An arginine on a target loop lay at the centre of the binding site, where both chains of an antibody Fv met it. The target was a secretion system C-terminal sorting domain-containing protein from Hymenobacter.

Target sequence: MVYPNPSSGVVHISVTGFEGRKTEMRVLNVIGTVVYRETITELDNRFTRTLDLSRFASGLYYVKIDADNNSVMRKLVIR

Starting Fv: VH: EVQLVESGGGLVQPGGSLKLSCAASGFTLSDYNVHWVRQASGKGLEWVGRIFVKADNYATAYAASMRGRLTISRDDSKNTAFLQMNSLKSDDTAMYYCVIMLTVDTMQWGQGTLVTVSS VL: DIVMTQSPLSLSVTPGEPASISCRSSQSLLEADGLTQLEWYLQKPGQSPQPLIYLLSNRFSGVPDRFSGSGSGTDFTLKIIRVEAEDAGTYYCMQYSKDSSTFGQGTRLEIK

Structure prediction before any mutation:
């Protein structure tokens, strides 16, 4: 879950279901450039991050979550 | 390799003008907002202004102390941003840096260009 | 513009000891959404500034976890758990927004 969406720059990314699994989160712009990367090793079944994209271009971004063989992607719009 | 290189600094008399350049290499500058920061010798850092990307209409903002004397612009086809300074005063003597956010948690600074305003 | 005031302006710390640097803003930096856009920087002698902390408490990439940021409202603190020789330099706080940014006057950290 990514909110607010659309956002004016600061976004909250909330992810569940990753208990004990090594998880990688990436935020990419529309041309595939990684503007944020984090490896998550926390044991909680819920993970939340707050990112400041206010000093980046407005437009379309992607939040990609990878854990083992699973991958999830969500669109994020920064106005 | 990602780099920002400032140029165009030098000695100028009070009341004069100078145009600084910030040339980017190793990445496409048109995707990034560009900030200017300065530092007088032995003094603290001072934010000067910034310019947004094309998608945000190249909107500019300036520090109150500099407003009216500066114009920040960019030429994305040349991968370069500019800082035009007019009506220069002795207290504008400083090292001038351009700065971008490469990622949420990394920055790129140039090495700076020195502007000396002296009579 | 928002004025950022740092204290102390200078401090000297023995290697391995903690250090704490304060920053105060002339008005609240707390946004309606509960967020605070405050940054910390280190400038080592003869170098360009390097970022340490963004959004009050998040470390920039490559910043050691001995650095931490905290605070609320108008009062902010940068802490170094165990100071190392490479930490010497001048530390700045900065508030940032879409329309302007303002640095504090700096705090010089010397290592004994």
């Amino acid at each position: 879950m990514v909110y607010p969406n659309p956002s004016s720059g600061v976004v909250h990314i909330s992810v569940t279901g990753f208990e004990g699994r090594k998880t990688e989160m990436r935020v990419l712009n529309v041309i595939g450039t990684v503007v944020y990367r984090e490896t998550i090793t926390e044991l909680d079944n819920r993970f939340t991050r707050t990112l400041d994209l206010s000093r980046f271009a407005s437009g379309l971004y992607y939040v990609k979550i990878d854990a083992d063989n699973n991958s999830v992607m969500r669109k994020l719009v920064i106005r | 390799e990602v780099q920002l290189v400032e140029s165009g600094g030098g000695l100028v008399q009070p009341g004069g003008s100078l145009k600084l350049s910030c040339a980017a290499s190793g990445f496409t500058l048109s995707d990034y907002n560009v900030h200017w920061v300065r530092q007088a010798s032995g003094k603290g850092l001072e934010w000067v202004g910034r310019i947004f990307v094309k998608a945000d209409n190249y909107a500019t903002a300036y520090a109150a102390s500099m407003r009216g004397r500066l114009t920040i612009s960019r030429d994305d086809s040349k991968n370069t941003a500019f800082l035009q300074m007019n009506s220069l005063k002795s207290d504008d003597t400083a090292m001038y840096y351009c700065v971008i956010m490469l990622t949420v948690d990394t920055m790129q600074w140039g090495q700076g260009t020195l502007v000396t305003v002296s009579s | 513009d928002i004025v950022m005031t740092q204290s102390p302006l200078s401090l000297s710390v023995t290697p391995g000891e903690p250090a704490s640097i304060s920053c105060r803003s002339s008005q609240s930096l707390l946004e309606a959404d509960g967020l605070t856009q405050l940054e910390w920087y280190l400038q080592k002698p003869g170098q360009s500034p390097q970022p340490l902390i963004y959004l009050l408490s998040n470390r920039f990439s490559g910043v050691p976890d001995r650095f931490s940021g905290s605070g609320s409202g108008t009062d902010f603190t940068l802490k170094i758990i165990r100071v190392e020789a490479e930490d010497a330099g001048t530390y700045y706080c900065m508030q940032y927004s879409k329309d302007s940014s303002t640095f504090g006057q700096g705090t010089r950290l010397e290592i004994k």

Residues were numbered sequentially along each chain, not by an antibody scheme. All structures and binding changes came from computation, and none was measured in the laboratory.

In the starting model, that arginine, target R55, formed a salt bridge with light-chain E39 and lay against light-chain Y96 and heavy-chain M101. Nearby, target D52 and S54 were hydrogen-bonded to the light chain. Heavy-chain V104 paired with the backbone of target V35 and rested among target Y36, L51, L53 and F56. Each step was compared with the reference, the best design up to that point.

## Step 1: light-chain Y96E

Light-chain Y96E, in CDR-L3, was a predicted loss for binding. The tyrosine had hydrogen-bonded to target D52 and lain against both D52 and R55. The variant could not be placed reliably, so its contacts were unknown. Removing the ring and putting a negative charge near D52 were plausible causes.

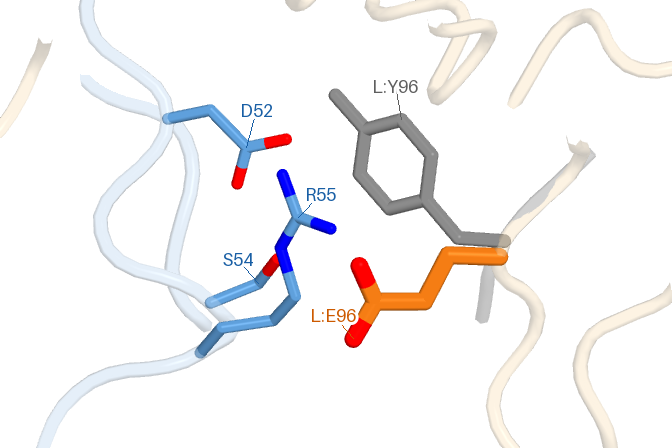
Light-chain Y96E laid onto the earlier pose beside target D52, S54 and R55, with the old side chain gray, the new one orange and target residues blue. Each close-up shows one of several predicted models, with close polar atoms joined by dashes; only those that persist from model to model count as bonds in the text.

## Step 2: heavy-chain H35Y

Heavy-chain H35Y, applied to the starting design, yielded a binder predicted to be tighter. The CDR-H1 histidine had made no consistent target contact. The longer tyrosine reached target R55, resting against it and hydrogen-bonding to its backbone, which probably explained the gain. This variant became the reference.

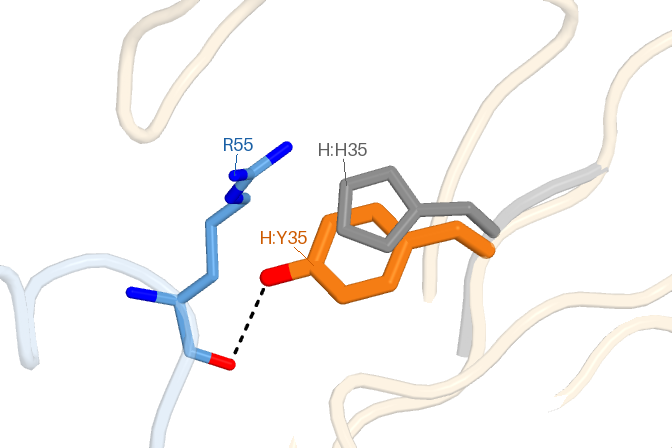
Heavy-chain H35Y beside target R55.

## Step 3: heavy-chain N33Y/M101Y/T103Y

Heavy-chain N33Y/M101Y/T103Y was computed to be strongly affinity-lowering. N33 had hydrogen-bonded to the backbone of target R55 and F56, M101 had lain against the same residues, and T103 had contacted target V35. No dependable pose emerged. The added rings may have crowded the interface, but no single substitution could be blamed.

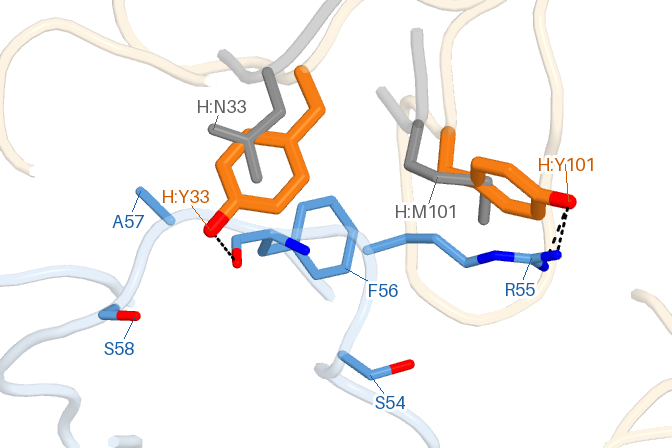
Heavy-chain N33Y and M101Y with the target segment from S54 to S58.

## Step 4: light-chain L35S

The light-chain L35S variant's modelled grip on the target was much tighter than before. The CDR-L1 leucine had contacted target V10 and H12, while serine kept only V10. Light-chain N58 gained a hydrogen bond to the backbone of target T50, and heavy-chain N33 lost its bond to target F56. The binder may have settled differently, although these changes did not clearly explain so large a gain. The variant became the reference.

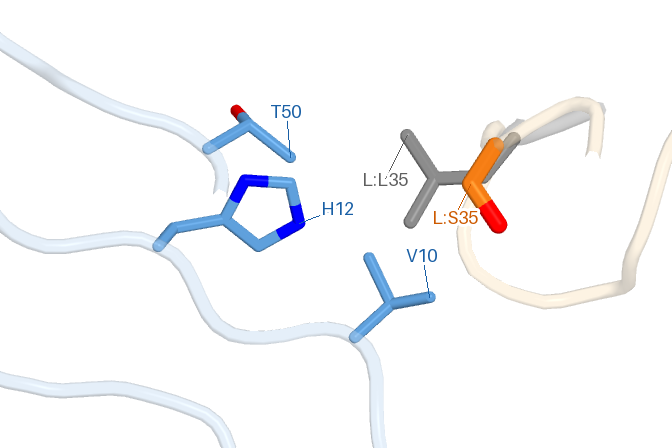
Light-chain L35S with target V10, H12 and T50.

## Step 5: heavy-chain Y35W

As a result of heavy-chain Y35W, much predicted affinity was lost. Tryptophan lay against target R55 as tyrosine had. However, light-chain K98 lost its hydrogen bond to the backbone of target S8 and its contact with target S54. The wider ring may have shifted the binder enough to disturb the other chain.

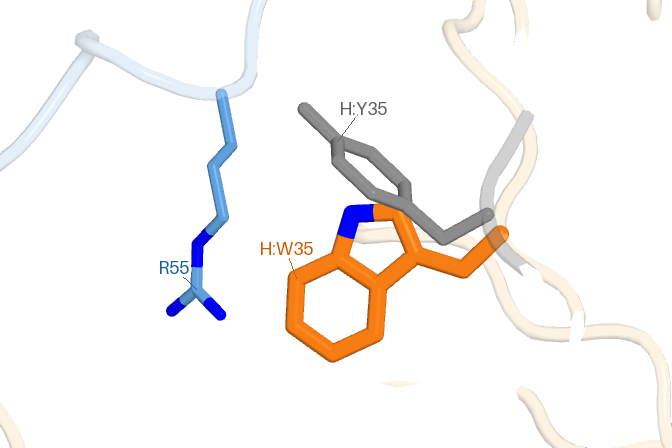
Heavy-chain Y35W beside target R55.

## Step 6: light-chain Y54D

Light-chain Y54D was a large loss for modelled binding. This framework tyrosine had rested against target D52. Aspartate formed a salt bridge with target R55 but also sat close to the like charge of D52, and repulsion probably outweighed the new pairing. Heavy-chain V104 lost contact with target L53, and light-chain K98 with target S8 and S54.

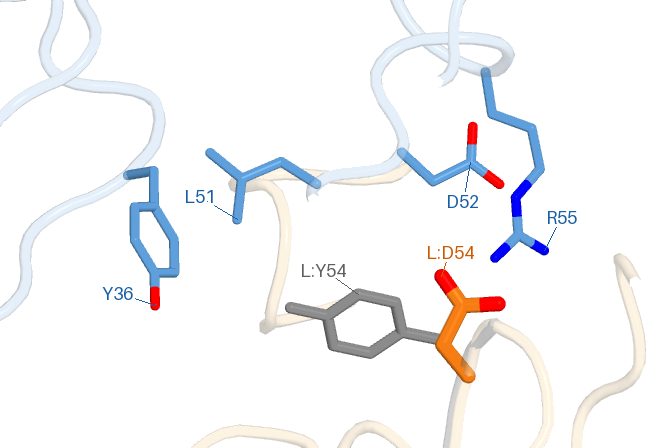
Light-chain Y54D with target Y36, L51, D52 and R55.

## Step 7: light-chain E31L

Light-chain E31L yielded a binder computed to be about equivalent to the reference. The CDR-L1 glutamate had no stable target contact, and leucine only grazed target V10. Small gains elsewhere, including a hydrogen bond from light-chain D33 to target H12, apparently balanced the loss of contacts made by light-chain S35 and Y54. The substitution was not kept.

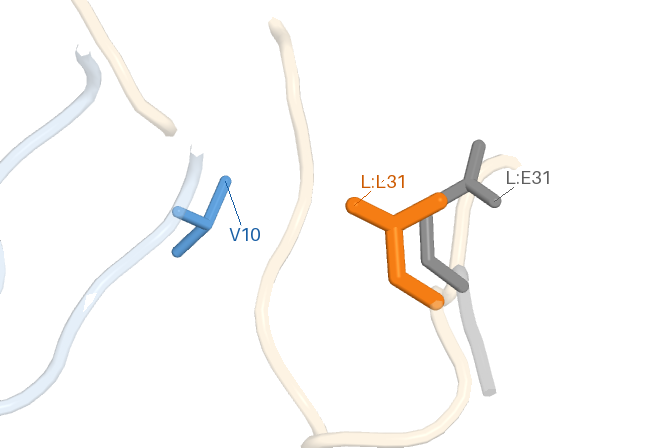
Light-chain E31L near target V10.

## Step 8: light-chain Y96R

Light-chain Y96R was predicted to be strongly affinity-lowering. Arginine replaced the tyrosine's hydrogen bond to target D52 with a salt bridge and bonded to target S54, but it brought positive charge against target R55. Light-chain Q37 and K98 lost their contacts with S54, and K98 also released target S8. Together with step 1, this suggested that a position touching both an acid and a base suited a neutral residue better than either charge.

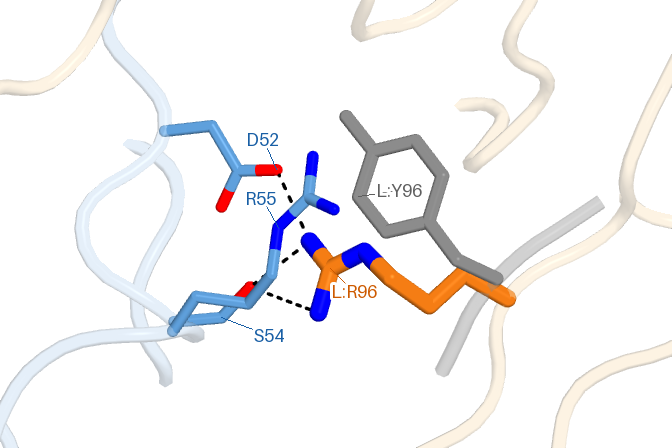
Light-chain Y96R with target D52, S54 and R55.

## Step 9: heavy-chain N33Q, light-chain D33N/Y54L

With heavy-chain N33Q and light-chain D33N/Y54L, the expected grip was far looser than before. In the reference, heavy-chain N33 bonded to the backbone of target R55, light-chain D33 brushed target V10, and light-chain Y54 lay against target D52. The variant's placement was too uncertain to show which change mattered.

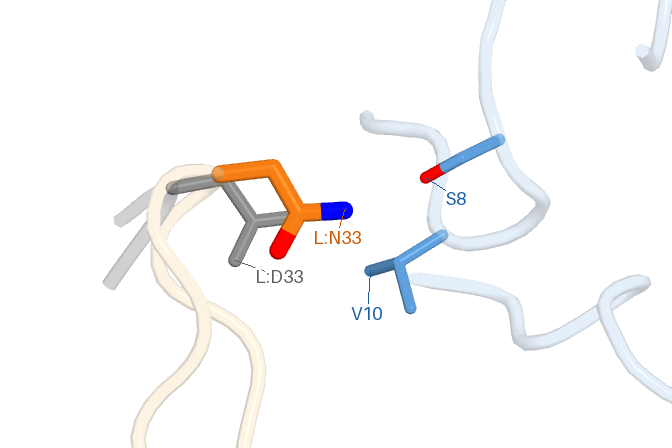
Light-chain D33N laid onto the earlier pose, near target S8 and V10.

## Step 10: heavy-chain Y32S, light-chain S35M/K98N

As a result of heavy-chain Y32S and light-chain S35M/K98N, computed affinity fell sharply. Serine gave up the tyrosine's faint contact with target T33. Methionine touched target V10 and H12, as the original leucine had, and the bond from light-chain N58 to target T50 disappeared. Asparagine kept neither the lysine's hydrogen bonds to the backbone of target S8 and R79 nor its contact with S54. Either light-chain substitution could plausibly have contributed.

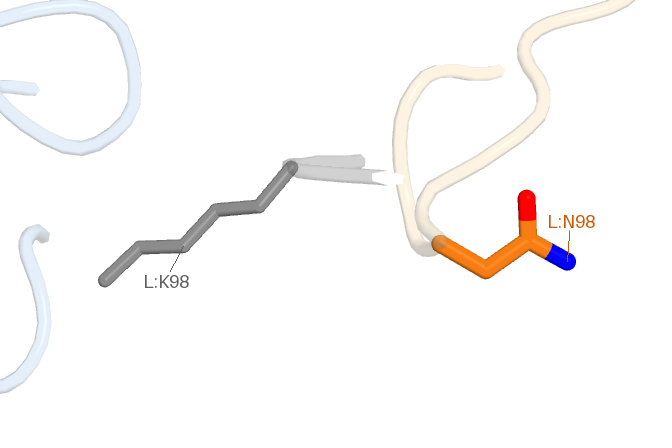
Light-chain K98N, with the old binder laid onto the new pose and no target residue near enough to draw.

## Step 11: heavy-chain Y35E/D56T, light-chain L55I

Heavy-chain Y35E/D56T with light-chain L55I was a large predicted loss for binding. The substitutions removed the ring lying against target R55, the CDR-H2 aspartate bonded to target S58, and the CDR-L2 leucine contacting target V10, T50 and D52. No reliable complex was obtained, and their effects could not be separated.

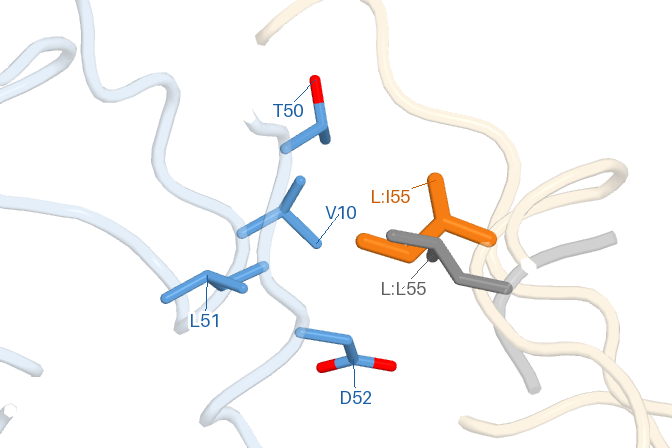
Light-chain L55I with target V10, T50, L51 and D52.

## Step 12: light-chain Q37L

Light-chain Q37L yielded a binder modelled as much looser. The CDR-L1 glutamine had hydrogen-bonded to target D52 and S54, whereas leucine only skimmed target V10 and D52. Light-chain K98 again lost target S8 and S54. A hydrocarbon side chain could not replace the amide's bonds, which was the likely cause.

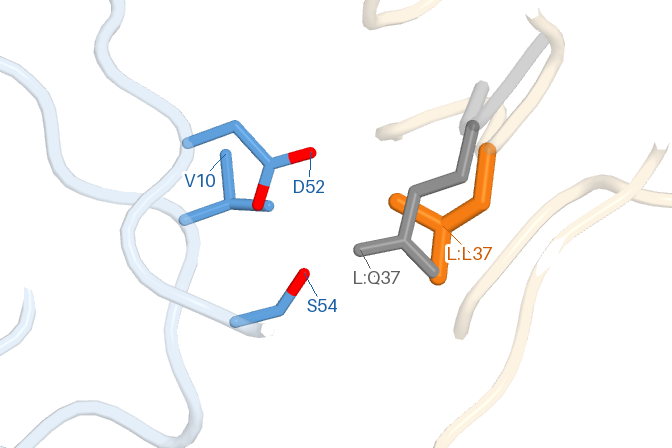
Light-chain Q37L with target V10, D52 and S54.

## Step 13: heavy-chain D31Q/T103L, light-chain Y54R

Heavy-chain D31Q/T103L with light-chain Y54R was computed to be affinity-enhancing. The CDR-H1 aspartate had only brushed target I31 and A57, while glutamine rested against I31 and hydrogen-bonded to target N29 and T33. In CDR-H3, leucine extended the threonine's contact with target V35 to V34, a good match for these nonpolar residues. Arginine gave up the tyrosine's contact with target D52 and only grazed target Y36 and T50.

Elsewhere, heavy-chain N33 bonded to target F56 and light-chain D33 to target H12, while the light chain lost contacts with target V10 and its bond to T50. The new heavy-chain contacts offered a plausible explanation, but no substitution was tested alone. All three entered the reference.

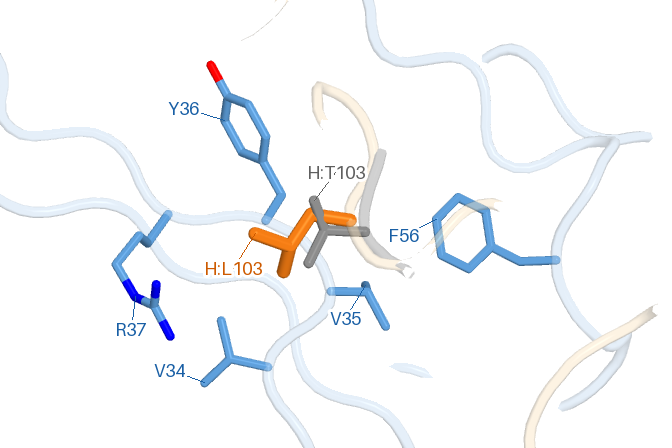
Heavy-chain T103L with target V34, V35, Y36, R37 and F56.

## Step 14: light-chain S35Y

The light-chain S35Y variant's predicted grip was no tighter or looser than before. Tyrosine lay against target V10, which serine now scarcely reached, but the added contact brought no benefit. Since a large ring was tolerated here, small size alone seemed unlikely to explain step 4. Serine was retained.

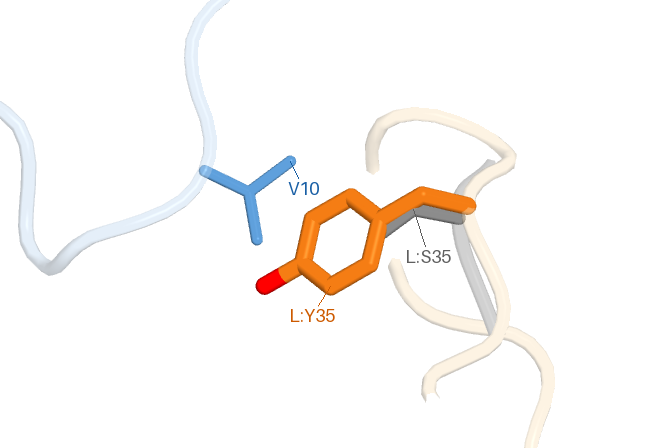
Light-chain S35Y beside target V10.

## Step 15: heavy-chain Y32F/F52R, light-chain E31L

As a result of heavy-chain Y32F/F52R and light-chain E31L, modelled affinity was neither gained nor lost. Arginine bonded to the backbone of target F56 from a previously idle CDR-H2 position. Phenylalanine dropped the tyrosine's slight contact with target T33, and leucine again grazed target V10. Losses by heavy-chain L103 at target V34, heavy-chain V104 at target L51 and light-chain Y96 at target D52 may have offset the new bond. The reference was unchanged.

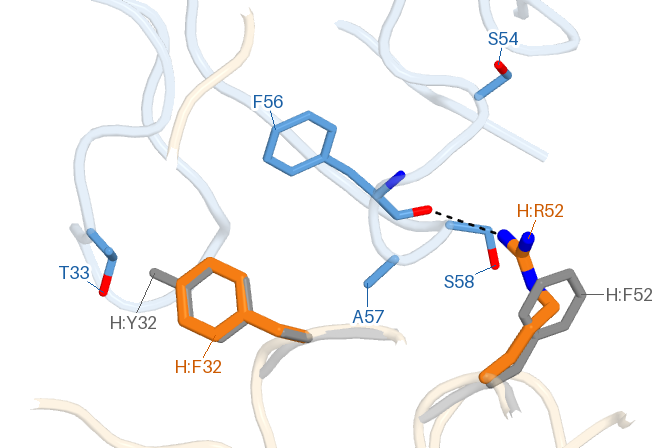
Heavy-chain F52R and Y32F with target T33, S54, F56, A57 and S58.

## Step 16: light-chain K98T

Light-chain K98T was a loss for predicted binding. The CDR-L3 lysine had hydrogen-bonded to the backbone of target S8 and R79, which threonine was probably too short to reach, like asparagine in step 10. Light-chain D33 also lost its bond to target H12, and light-chain Y96 no longer rested against target D52.

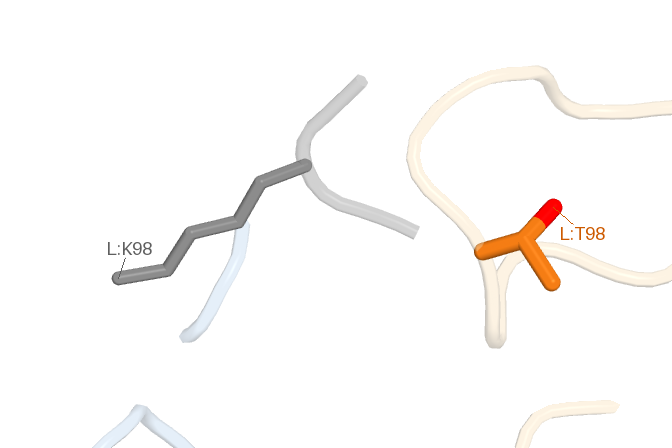
Light-chain K98T, with the old binder laid onto the new pose and no target residue within drawing range.

## Resulting design and target preferences

The best design came from step 13 and carried heavy-chain D31Q/H35Y/T103L and light-chain L35S/Y54R. Its interface was modelled with confidence, and it was predicted to bind far better than the start.

Final Fv: VH: EVQLVESGGGLVQPGGSLKLSCAASGFTLSQYNVYWVRQASGKGLEWVGRIFVKADNYATAYAASMRGRLTISRDDSKNTAFLQMNSLKSDDTAMYYCVIMLLVDTMQWGQGTLVTVSS VL: DIVMTQSPLSLSVTPGEPASISCRSSQSLLEADGSTQLEWYLQKPGQSPQPLIRLLSNRFSGVPDRFSGSGSGTDFTLKIIRVEAEDAGTYYCMQYSKDSSTFGQGTRLEIK

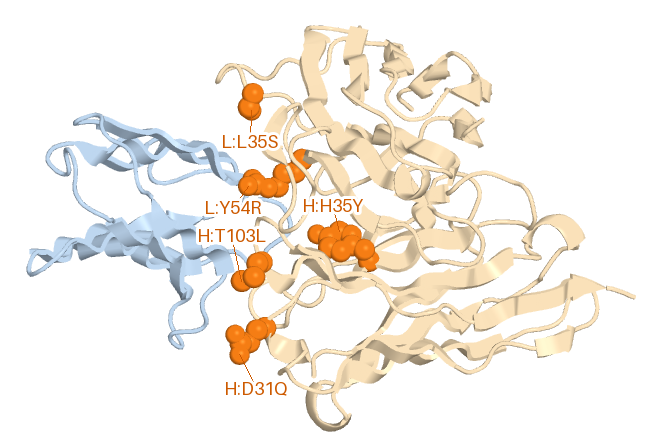
The final complex, with the target pale blue, the binder pale orange and side chains that differ from the start as orange spheres.

Around target D52, S54 and R55, the predictions favored neutral hydrogen-bonding side chains: tyrosine at heavy-chain 35 and light-chain 96, and glutamine at light-chain 37. They also favored a long lysine at light-chain 98, reaching the target backbone. Light-chain E39 supplied the salt bridge to R55 and heavy-chain V104 the nonpolar contact with target Y36, L51, L53 and F56, although neither was varied. Heavy-chain N33, M101 and D56 held the target loop from R55 to S58 and were changed only in combinations, all unfavorable.

Toward the edges, the predictions favored serine over leucine at light-chain 35, with tyrosine later doing as well as serine. Heavy-chain Q31 and L103 and light-chain R54 were supported only as a group. The changes to avoid were either charge at light-chain 96, an acid at light-chain 54, tryptophan at heavy-chain 35, a nonpolar residue at light-chain 37 and a short one at light-chain 98. New salt bridges to target D52 or R55 did not improve predicted binding when they also placed a like charge beside the other residue.